The starting design was an antibody Fv directed at a glutaredoxin domain-containing protein from Microbacterium. In the model, its heavy chain (HC) lay along a helix near the target's C-terminus, while its light chain (LC) reached an arginine-rich helix nearby.

Target sequence: MSVVTVWTKPGCGPCAAVKTALTAAKVPFVERDLSAPDAAEDLKRFQRRGLASTPITEYSVKAVPGLLPSEIGEVIDLWRSDHHVEQT

Starting design: VH: EVKLVESEGGLVQPGSSMKFSCTASGFTFSNKIMAWVRQVPGKGLEWVANIGLSGKYIDYLDSLKSRFIISRDNAKNILYLQMSSLKSEDTATYYCARIGKYMVLSYWGQGTTLTVSS VL: DIVMTQSQKFMSTSVGDRVSVTCKASQNIDDYLAWYQQKPGQSPKALIYSASKRASGVPDRFTGSGSGTDFTLTINNVQSEDLAYFCQQLNYRPGTFGGGTKLEIK

Computed backbone of the complex, before any changes:
């Protein structure tokens, strides 16, 4: 099963807030550097979607920019749905 | 075993309101993202809205956002679509759907038809 | 919005044939493509997700292929009449559908 990816860059203050939110929600994630040379194709695919700046929180087909709780929540809900985590 | 059953459709006049419900069974409703999709005669399928597990996170087709409200009742296993200020272009068969892996519409209800006509 | 084009609205075929239904995206959607089957008077049913992965219970005579902009649903051993097939892209909001391809079985 895929995991949530938080795309960051060096010096990204808001990236820490996203990682804190995922940790509090008990959603496992990996961190990747979007400025790294091996992320060049990932940067291109995000740019095609209008996503040019970090943080980007990605899972499955969902990729959301920034710190908006509603958008991070959509990623969390998709991950929880795939892993059968109930919301009652 | 998964079953989605939409409430009865109808014929309404432009400017009217209508509310559809969808009763879910055969799965844990509260751990699935749910959707409404409509099939417009002659034009095909169009996504309407998604709603997250608790009902907190919602996404609409932009053109419908001001007139349509999706909601859910996890205690009763019911998905809702409230539609207001209805127009003739809202004439369609409306499907309740369960979202699966990769946001695919994995299970669909039988559909319910709304006709908006003068 | 991403336009999904199914250029053939109708295709004539016979029971036992192999047929290919195509879908073209107006821009690169990677492999975020689903295929649905709809019988007359019924709701759509999911066949393929992620361009090539079969949904639960879908027989292996249905095969999805392609990535980027050009996608194909291959149906081996055609068995049913009056079936329609729709693609949907899921890479860009809103997730848009192709216009559908209806098989006419002679």

Numbering runs sequentially along each chain rather than by an antibody scheme, and residues without an HC or LC label belong to the target. Every structure and outcome here was computed, with effects judged by comparing modelled interfaces rather than by measurement.

HC Tyr57, Leu53 and Ile33 covered the target helix from Ser70 to Arg80, and the backbone of HC Leu53 hydrogen-bonded to Asp77. Further along, HC Asn31 and Lys32 met Ser81 and His84. Target Val61 was surrounded by HC Tyr102, HC Met103 and LC Tyr32. LC Asn28 and Asp30 faced Arg48, and LC Asn91 and Tyr92 faced Arg49. HC Asp59 sat near the like-charged Glu74.

## Mutant 1: position 52 of the heavy chain

HC G52S brought a large predicted loss. HC Gly52, in CDR-H2, had only grazed target Asp77, and with serine the model could not place the antibody reliably. The loop may need glycine's flexibility, or may have little room for a side chain so near the helix.

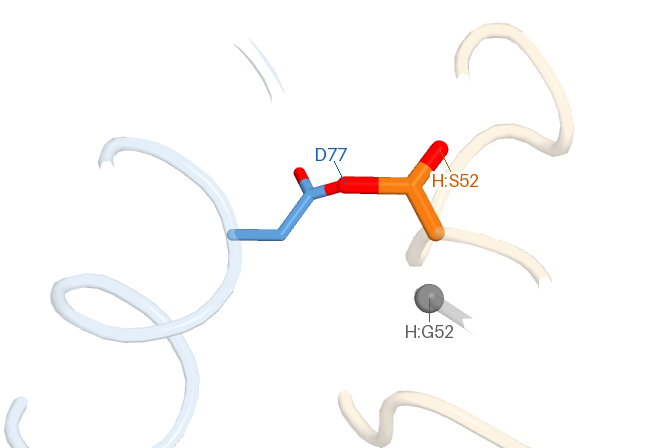
HC G52S beside target Asp77, with the old side chain in gray, the new one in orange and target residues in blue. Throughout, dashed lines are the polar contacts of just the one model drawn; some don't hold up in repeat predictions, and the text doesn't count them.

## Mutant 2: CDR-H2 and CDR-H3

HC G52R+L53Y+D59N+Y102V was a far poorer predicted binder, with no dependable placement. It crowded bulky residues into the turn facing target Asp77 and Arg80, removed the charge near Glu74 and shrank a neighbor of Val61. Crowding is a plausible cause, but the changes could not be separated.

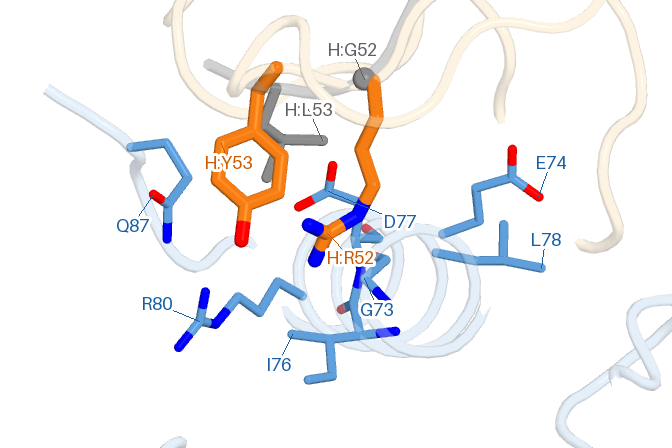
HC L53Y and G52R, overlaid on the earlier pose, near target Glu74, Asp77, Leu78 and Arg80.

## Mutant 3: a glutamate in CDR-H2

The predicted effect of HC Y57E was strongly negative. The tyrosine had rested against target Ser70, Gly73 and Asp77, whereas the mutant had no trustworthy pose. A carboxylate here would probably be repelled by the target's Glu74 and Asp77.

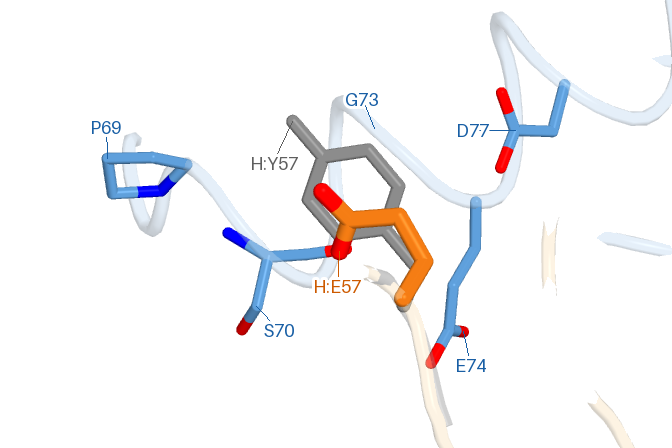
HC Y57E with target Ser70, Gly73, Glu74 and Asp77.

## Mutant 4: CDR-L1 and CDR-L3

LC Y32F+N91S gave a predicted gain and became the working design. LC Phe32 lay against target Val61 as the tyrosine had, and LC Ser91 kept the backbone hydrogen bond to Arg49. Dropping a hydroxyl beside a nonpolar valine may have helped, but the unchanged contacts did not explain the gain or show which change produced it.

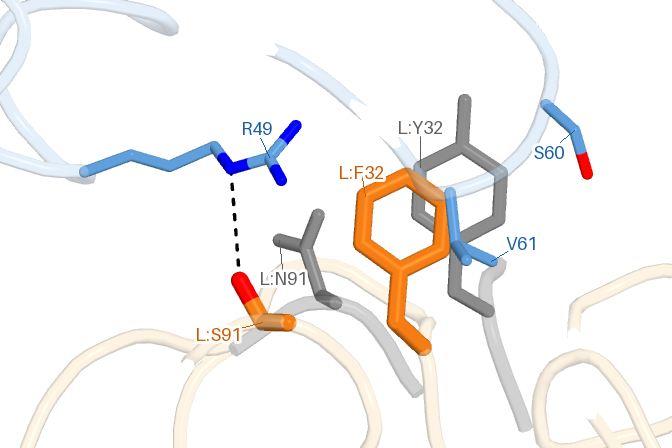
LC Y32F and N91S with target Arg49, Ser60 and Val61.

## Mutant 5: an arginine in CDR-H2

On its own, HC G52R was computed to be highly unfavorable. Arginine might have paired with target Asp77, which the glycine skimmed, yet no credible complex emerged. Together with the serine result, this suggested that space or backbone shape mattered more here than charge. It could also have accounted for the loss in mutant 2.

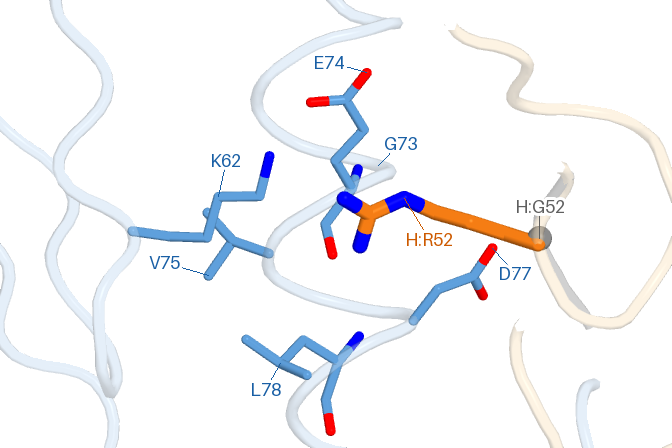
HC G52R, overlaid on the earlier pose, among target Gly73, Glu74, Asp77 and Leu78.

## Mutant 6: a proline in CDR-L1

LC F32P left predicted binding about the same, so the phenylalanine stayed. Proline's compact ring still touched target Val61, suggesting that this contact did not strictly require an aromatic residue.

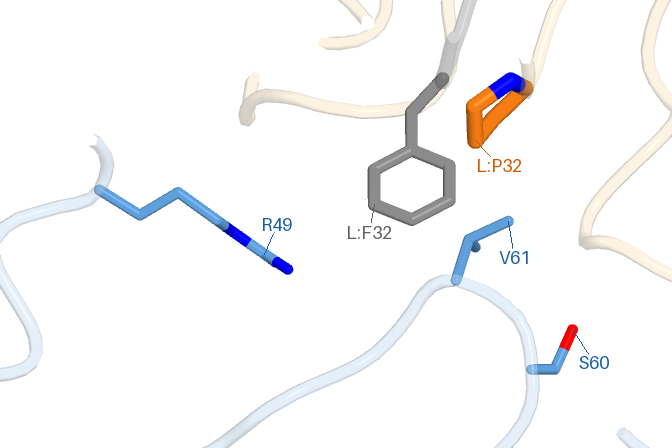
LC F32P with target Arg49, Ser60 and Val61.

## Mutant 7: a serine in CDR-H1

HC K32S was expected to hurt binding. In the working design, the lysine made only light contact with target Ser81 and His84, and serine kept just the touch on Ser81. Lysine's reach may have been useful, though such faint contacts make that uncertain.

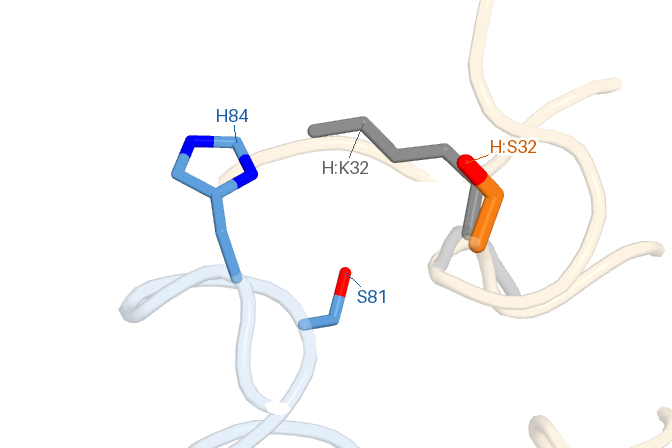
HC K32S with target Ser81 and His84.

## Mutant 8: an isoleucine in CDR-H2

The predicted effect of HC Y57I was neutral, and it was not kept. Isoleucine gave up the tyrosine's contacts with target Ser70 and Asp77, held Gly73 and added Glu74. A glycine leaves a flat patch on a helix, which an aliphatic side chain could apparently cover about as well as a ring.

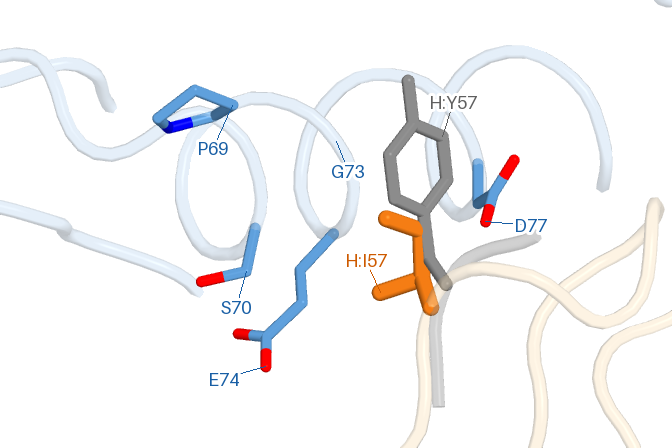
HC Y57I with target Ser70, Gly73, Glu74 and Asp77.

## Mutant 9: a lysine in CDR-L3

With LC Y92K came a large predicted loss and an unresolved binding mode. The tyrosine had leaned on target Arg49 and hydrogen-bonded to the backbone of Arg48. An aromatic ring suits an arginine neighbor, whereas lysine probably brought repulsion to this positive patch.

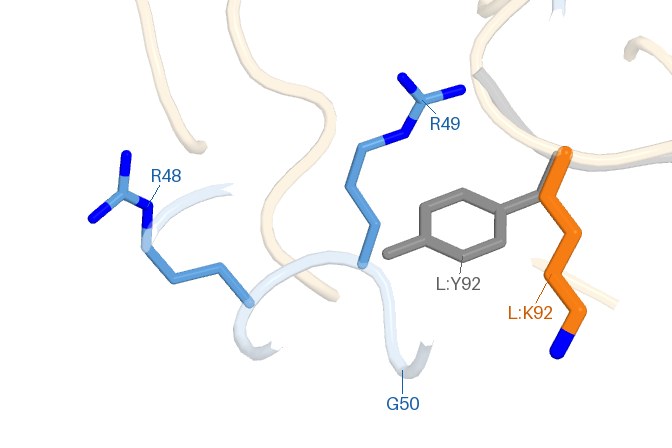
LC Y92K, overlaid on the earlier pose, with target Arg48, Arg49 and Gly50.

## Mutant 10: changes across both chains

HC L53M+Y57F+M103L with LC D30Q was computed to be very unfavorable, and its placement was unreliable. Though fairly conservative, the changes altered the cover over the target helix, the methionine touching Val61, Lys62 and Leu78, and an acid near Arg48. No single one could be blamed.

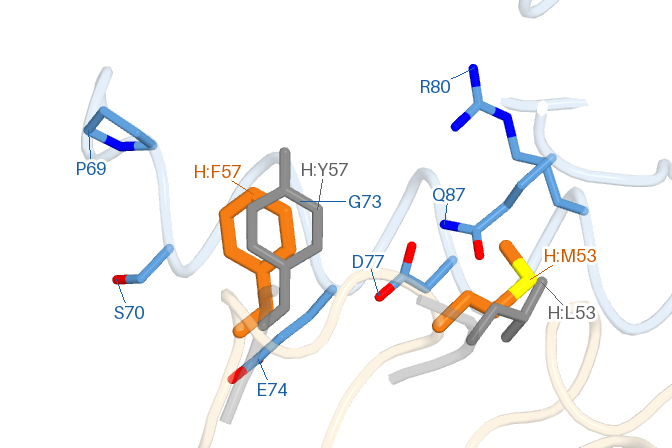
HC Y57F and L53M with target Ser70, Gly73, Asp77 and Arg80.

## Mutant 11: a valine in CDR-H2

HC Y57V made no real predicted difference and was set aside. Like isoleucine, valine met target Gly73 and Glu74 instead of spanning Ser70 to Asp77. The backbone hydrogen bond from HC Leu53 to Asp77 disappeared without an evident net cost.

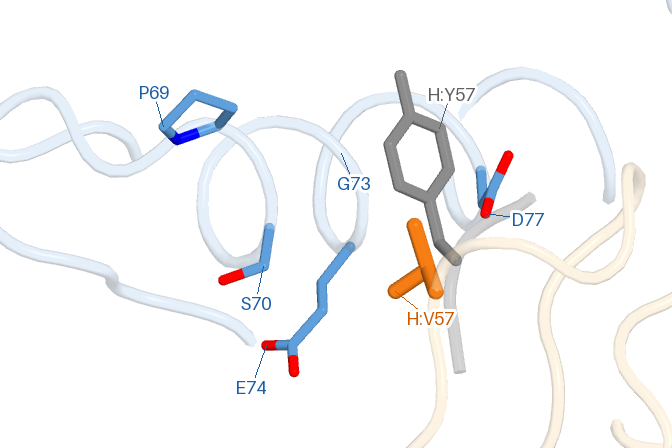
HC Y57V with target Ser70, Gly73, Glu74 and Asp77.

## Mutant 12: a leucine in CDR-L1

LC F32L was a poorer predicted binder. Leucine still contacted target Val61, and HC Ser54 even picked up Gln87, so the contacts did not explain the decline. Since proline had been tolerated, shape may have mattered more than size or hydrophobicity.

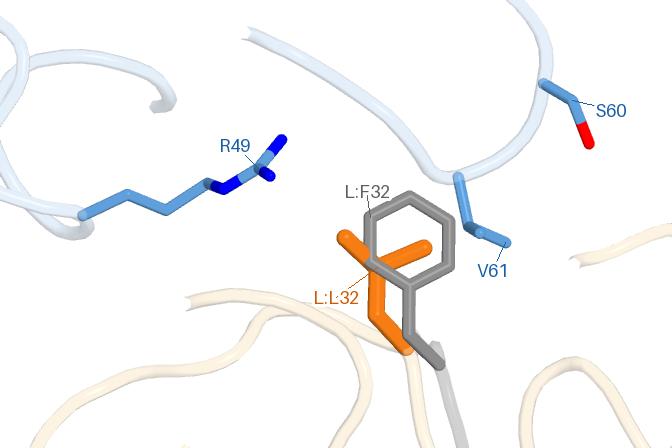
LC F32L with target Arg49, Ser60 and Val61.

## Mutant 13: amides in four loops

HC G52N+Y102N with LC N28Q+Y92Q had a sharply negative predicted effect, leaving no convincing pose. It removed the rings beside target Val61 and Arg49, lengthened a neighbor of Arg48 and replaced the glycine near Asp77. Earlier mutants made HC position 52 and LC position 92 likely suspects, without settling the matter.

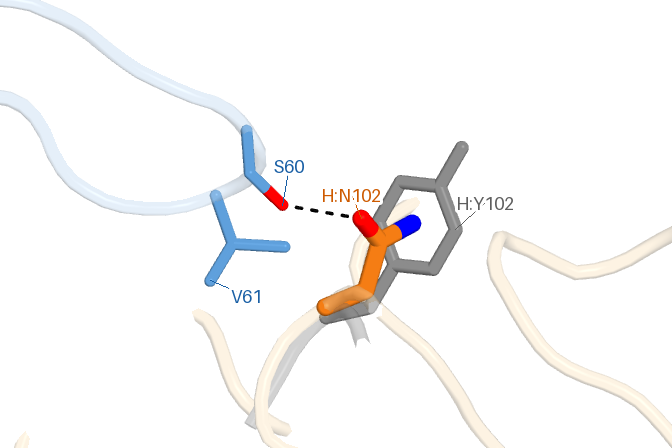
HC Y102N with target Ser60 and Val61.

## Mutant 14: a glutamine in CDR-H1

HC N31Q was expected to help, and it was carried forward. Glutamine kept the backbone hydrogen bond to target Ser81 and reached His84, which the asparagine no longer contacted in the working design. HC Thr28 also settled against His84, hydrogen-bonding to it and, through its backbone, to Glu86. The longer side chain seems to have drawn CDR-H1 toward the target's tail.

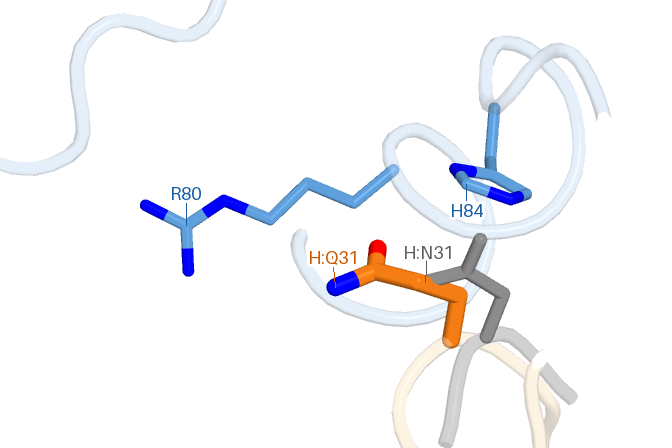
HC N31Q with target Arg80 and His84.

## Mutant 15: CDR-H3 and CDR-L1

HC M103A with LC N28G produced a large predicted loss, and the model no longer settled on a pose. HC Met103 had spanned target Val61, Lys62 and Leu78, while LC Asn28 had only brushed Arg48. A cavity left by the methionine is the likelier cause, though neither change was tested alone.

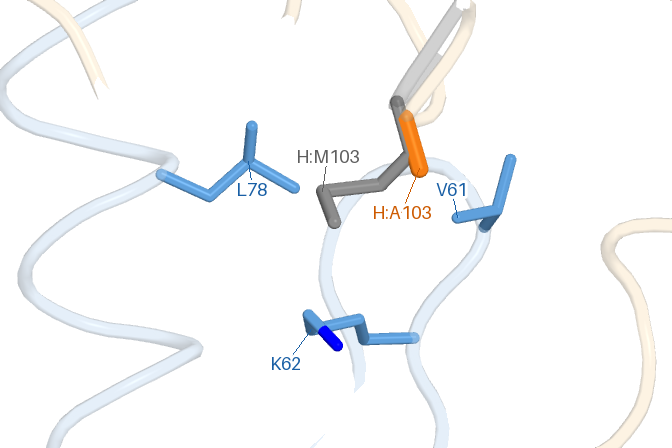
HC M103A, overlaid on the earlier pose, with target Val61, Lys62 and Leu78.

## Mutant 16: three heavy-chain sites and CDR-L1

HC Y57L+I99V+Y102A with LC D30E was computed to be favorable and became the working design. HC Leu57 held target Ser70 and Gly73, trading Pro69 for Glu74. HC Val99 came just within reach of Ser81, and HC Ala102 only skimmed Ser60 and Val61. LC Glu30 formed a salt bridge with Arg45, where the shorter aspartate had merely grazed Arg48 and Arg49.

Elsewhere, LC Arg93 paired with Glu74, although it also approached the like-charged Lys62. HC Asp59 no longer sat close to Glu74, and HC Gln31 lost its backbone bond to Ser81. Better charge matching may explain the gain, but no change could be credited individually.

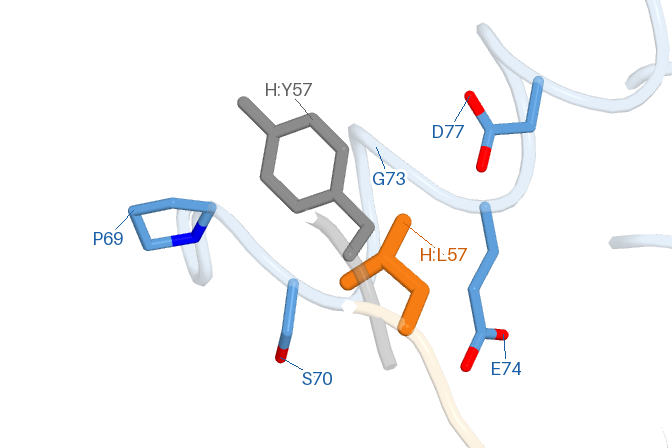
HC Y57L with target Pro69, Ser70, Gly73, Glu74 and Asp77.

## Mutant 17: two changes per chain

HC T28L+G52N with LC F32Q+S91P was a much poorer predicted binder. HC Leu28 lost the threonine's hydrogen bonds to target His84 and Glu86. HC Asn52 bonded to Asp77, but HC Leu53 and Ile33 lost their hold on that residue, the latter gaining Ser81. LC Gln32 stayed on Val61 and bonded to Arg49, while LC Pro91 lost the backbone bond to Arg49. The new polar contacts apparently did not make up for those displaced.

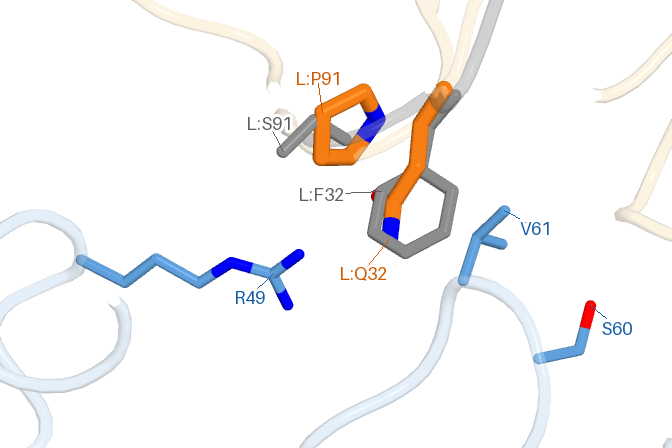
LC F32Q and S91P with target Arg49, Ser60 and Val61.

## Mutant 18: CDR-H1, CDR-H2 and CDR-L3

The predicted effect of HC T28I+Q31G+L53Y with LC R93Q was strongly negative, with no reliable pose. It removed side chains that met target His84 and Glu86, enlarged the residue over Asp77 and took away the salt bridge partner of Glu74. Any of these could have contributed.

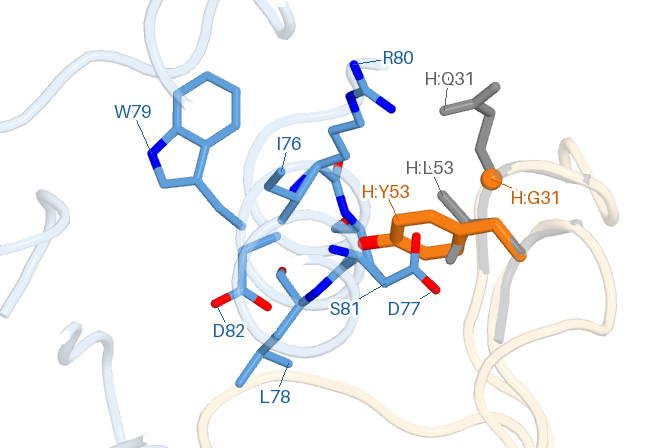
HC L53Y and Q31G, overlaid on the earlier pose, with target Asp77, Arg80, Ser81 and Asp82.

## The resulting design

The best design overall was mutant 16, carrying HC N31Q+Y57L+I99V+Y102A and LC D30E+Y32F+N91S. It was a far better predicted binder than the start, and its interface was modelled with confidence.

Final design: VH: EVKLVESEGGLVQPGSSMKFSCTASGFTFSQKIMAWVRQVPGKGLEWVANIGLSGKLIDYLDSLKSRFIISRDNAKNILYLQMSSLKSEDTATYYCARVGKAMVLSYWGQGTTLTVSS VL: DIVMTQSQKFMSTSVGDRVSVTCKASQNIEDFLAWYQQKPGQSPKALIYSASKRASGVPDRFTGSGSGTDFTLTINNVQSEDLAYFCQQLSYRPGTFGGGTKLEIK

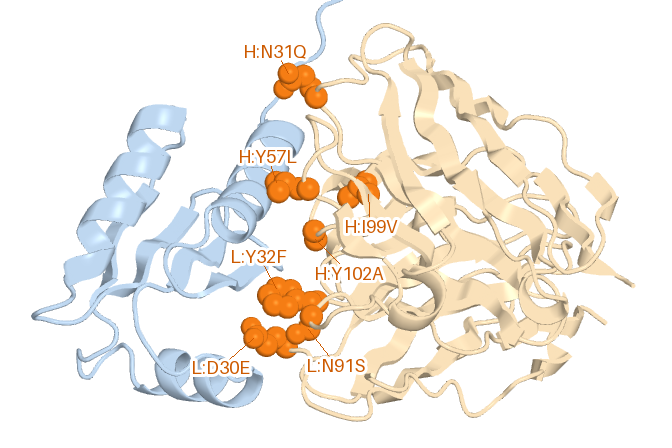
The whole final complex, with the target in pale blue, the binder in pale orange and the side chains that differ from the start as orange spheres.

The predictions favored a nonpolar center, with HC Met103, HC Ile33 and LC Phe32 covering target Val61 and Leu78. Proline was tolerated at LC position 32 but leucine was not, and the ring of HC Tyr102 was dispensable in the final combination. Along the target helix, they favored HC Gly52 and Leu53 beside Asp77, with an uncharged, largely hydrophobic side chain at HC position 57 over Gly73.

At the edges, the favored design was polar. HC Thr28, Gln31 and Lys32 met the stretch from Ser81 to Glu86, LC Glu30 paired with Arg45, and LC Arg93 paired with Glu74. Arg49 took a backbone hydrogen bond from LC Ser91 and an aromatic neighbor in LC Tyr92. The predictions argued against replacing HC Gly52, shortening HC Lys32, putting an acid at HC position 57 beside the target's carboxylates, or putting a positive charge at LC position 92 beside its arginines.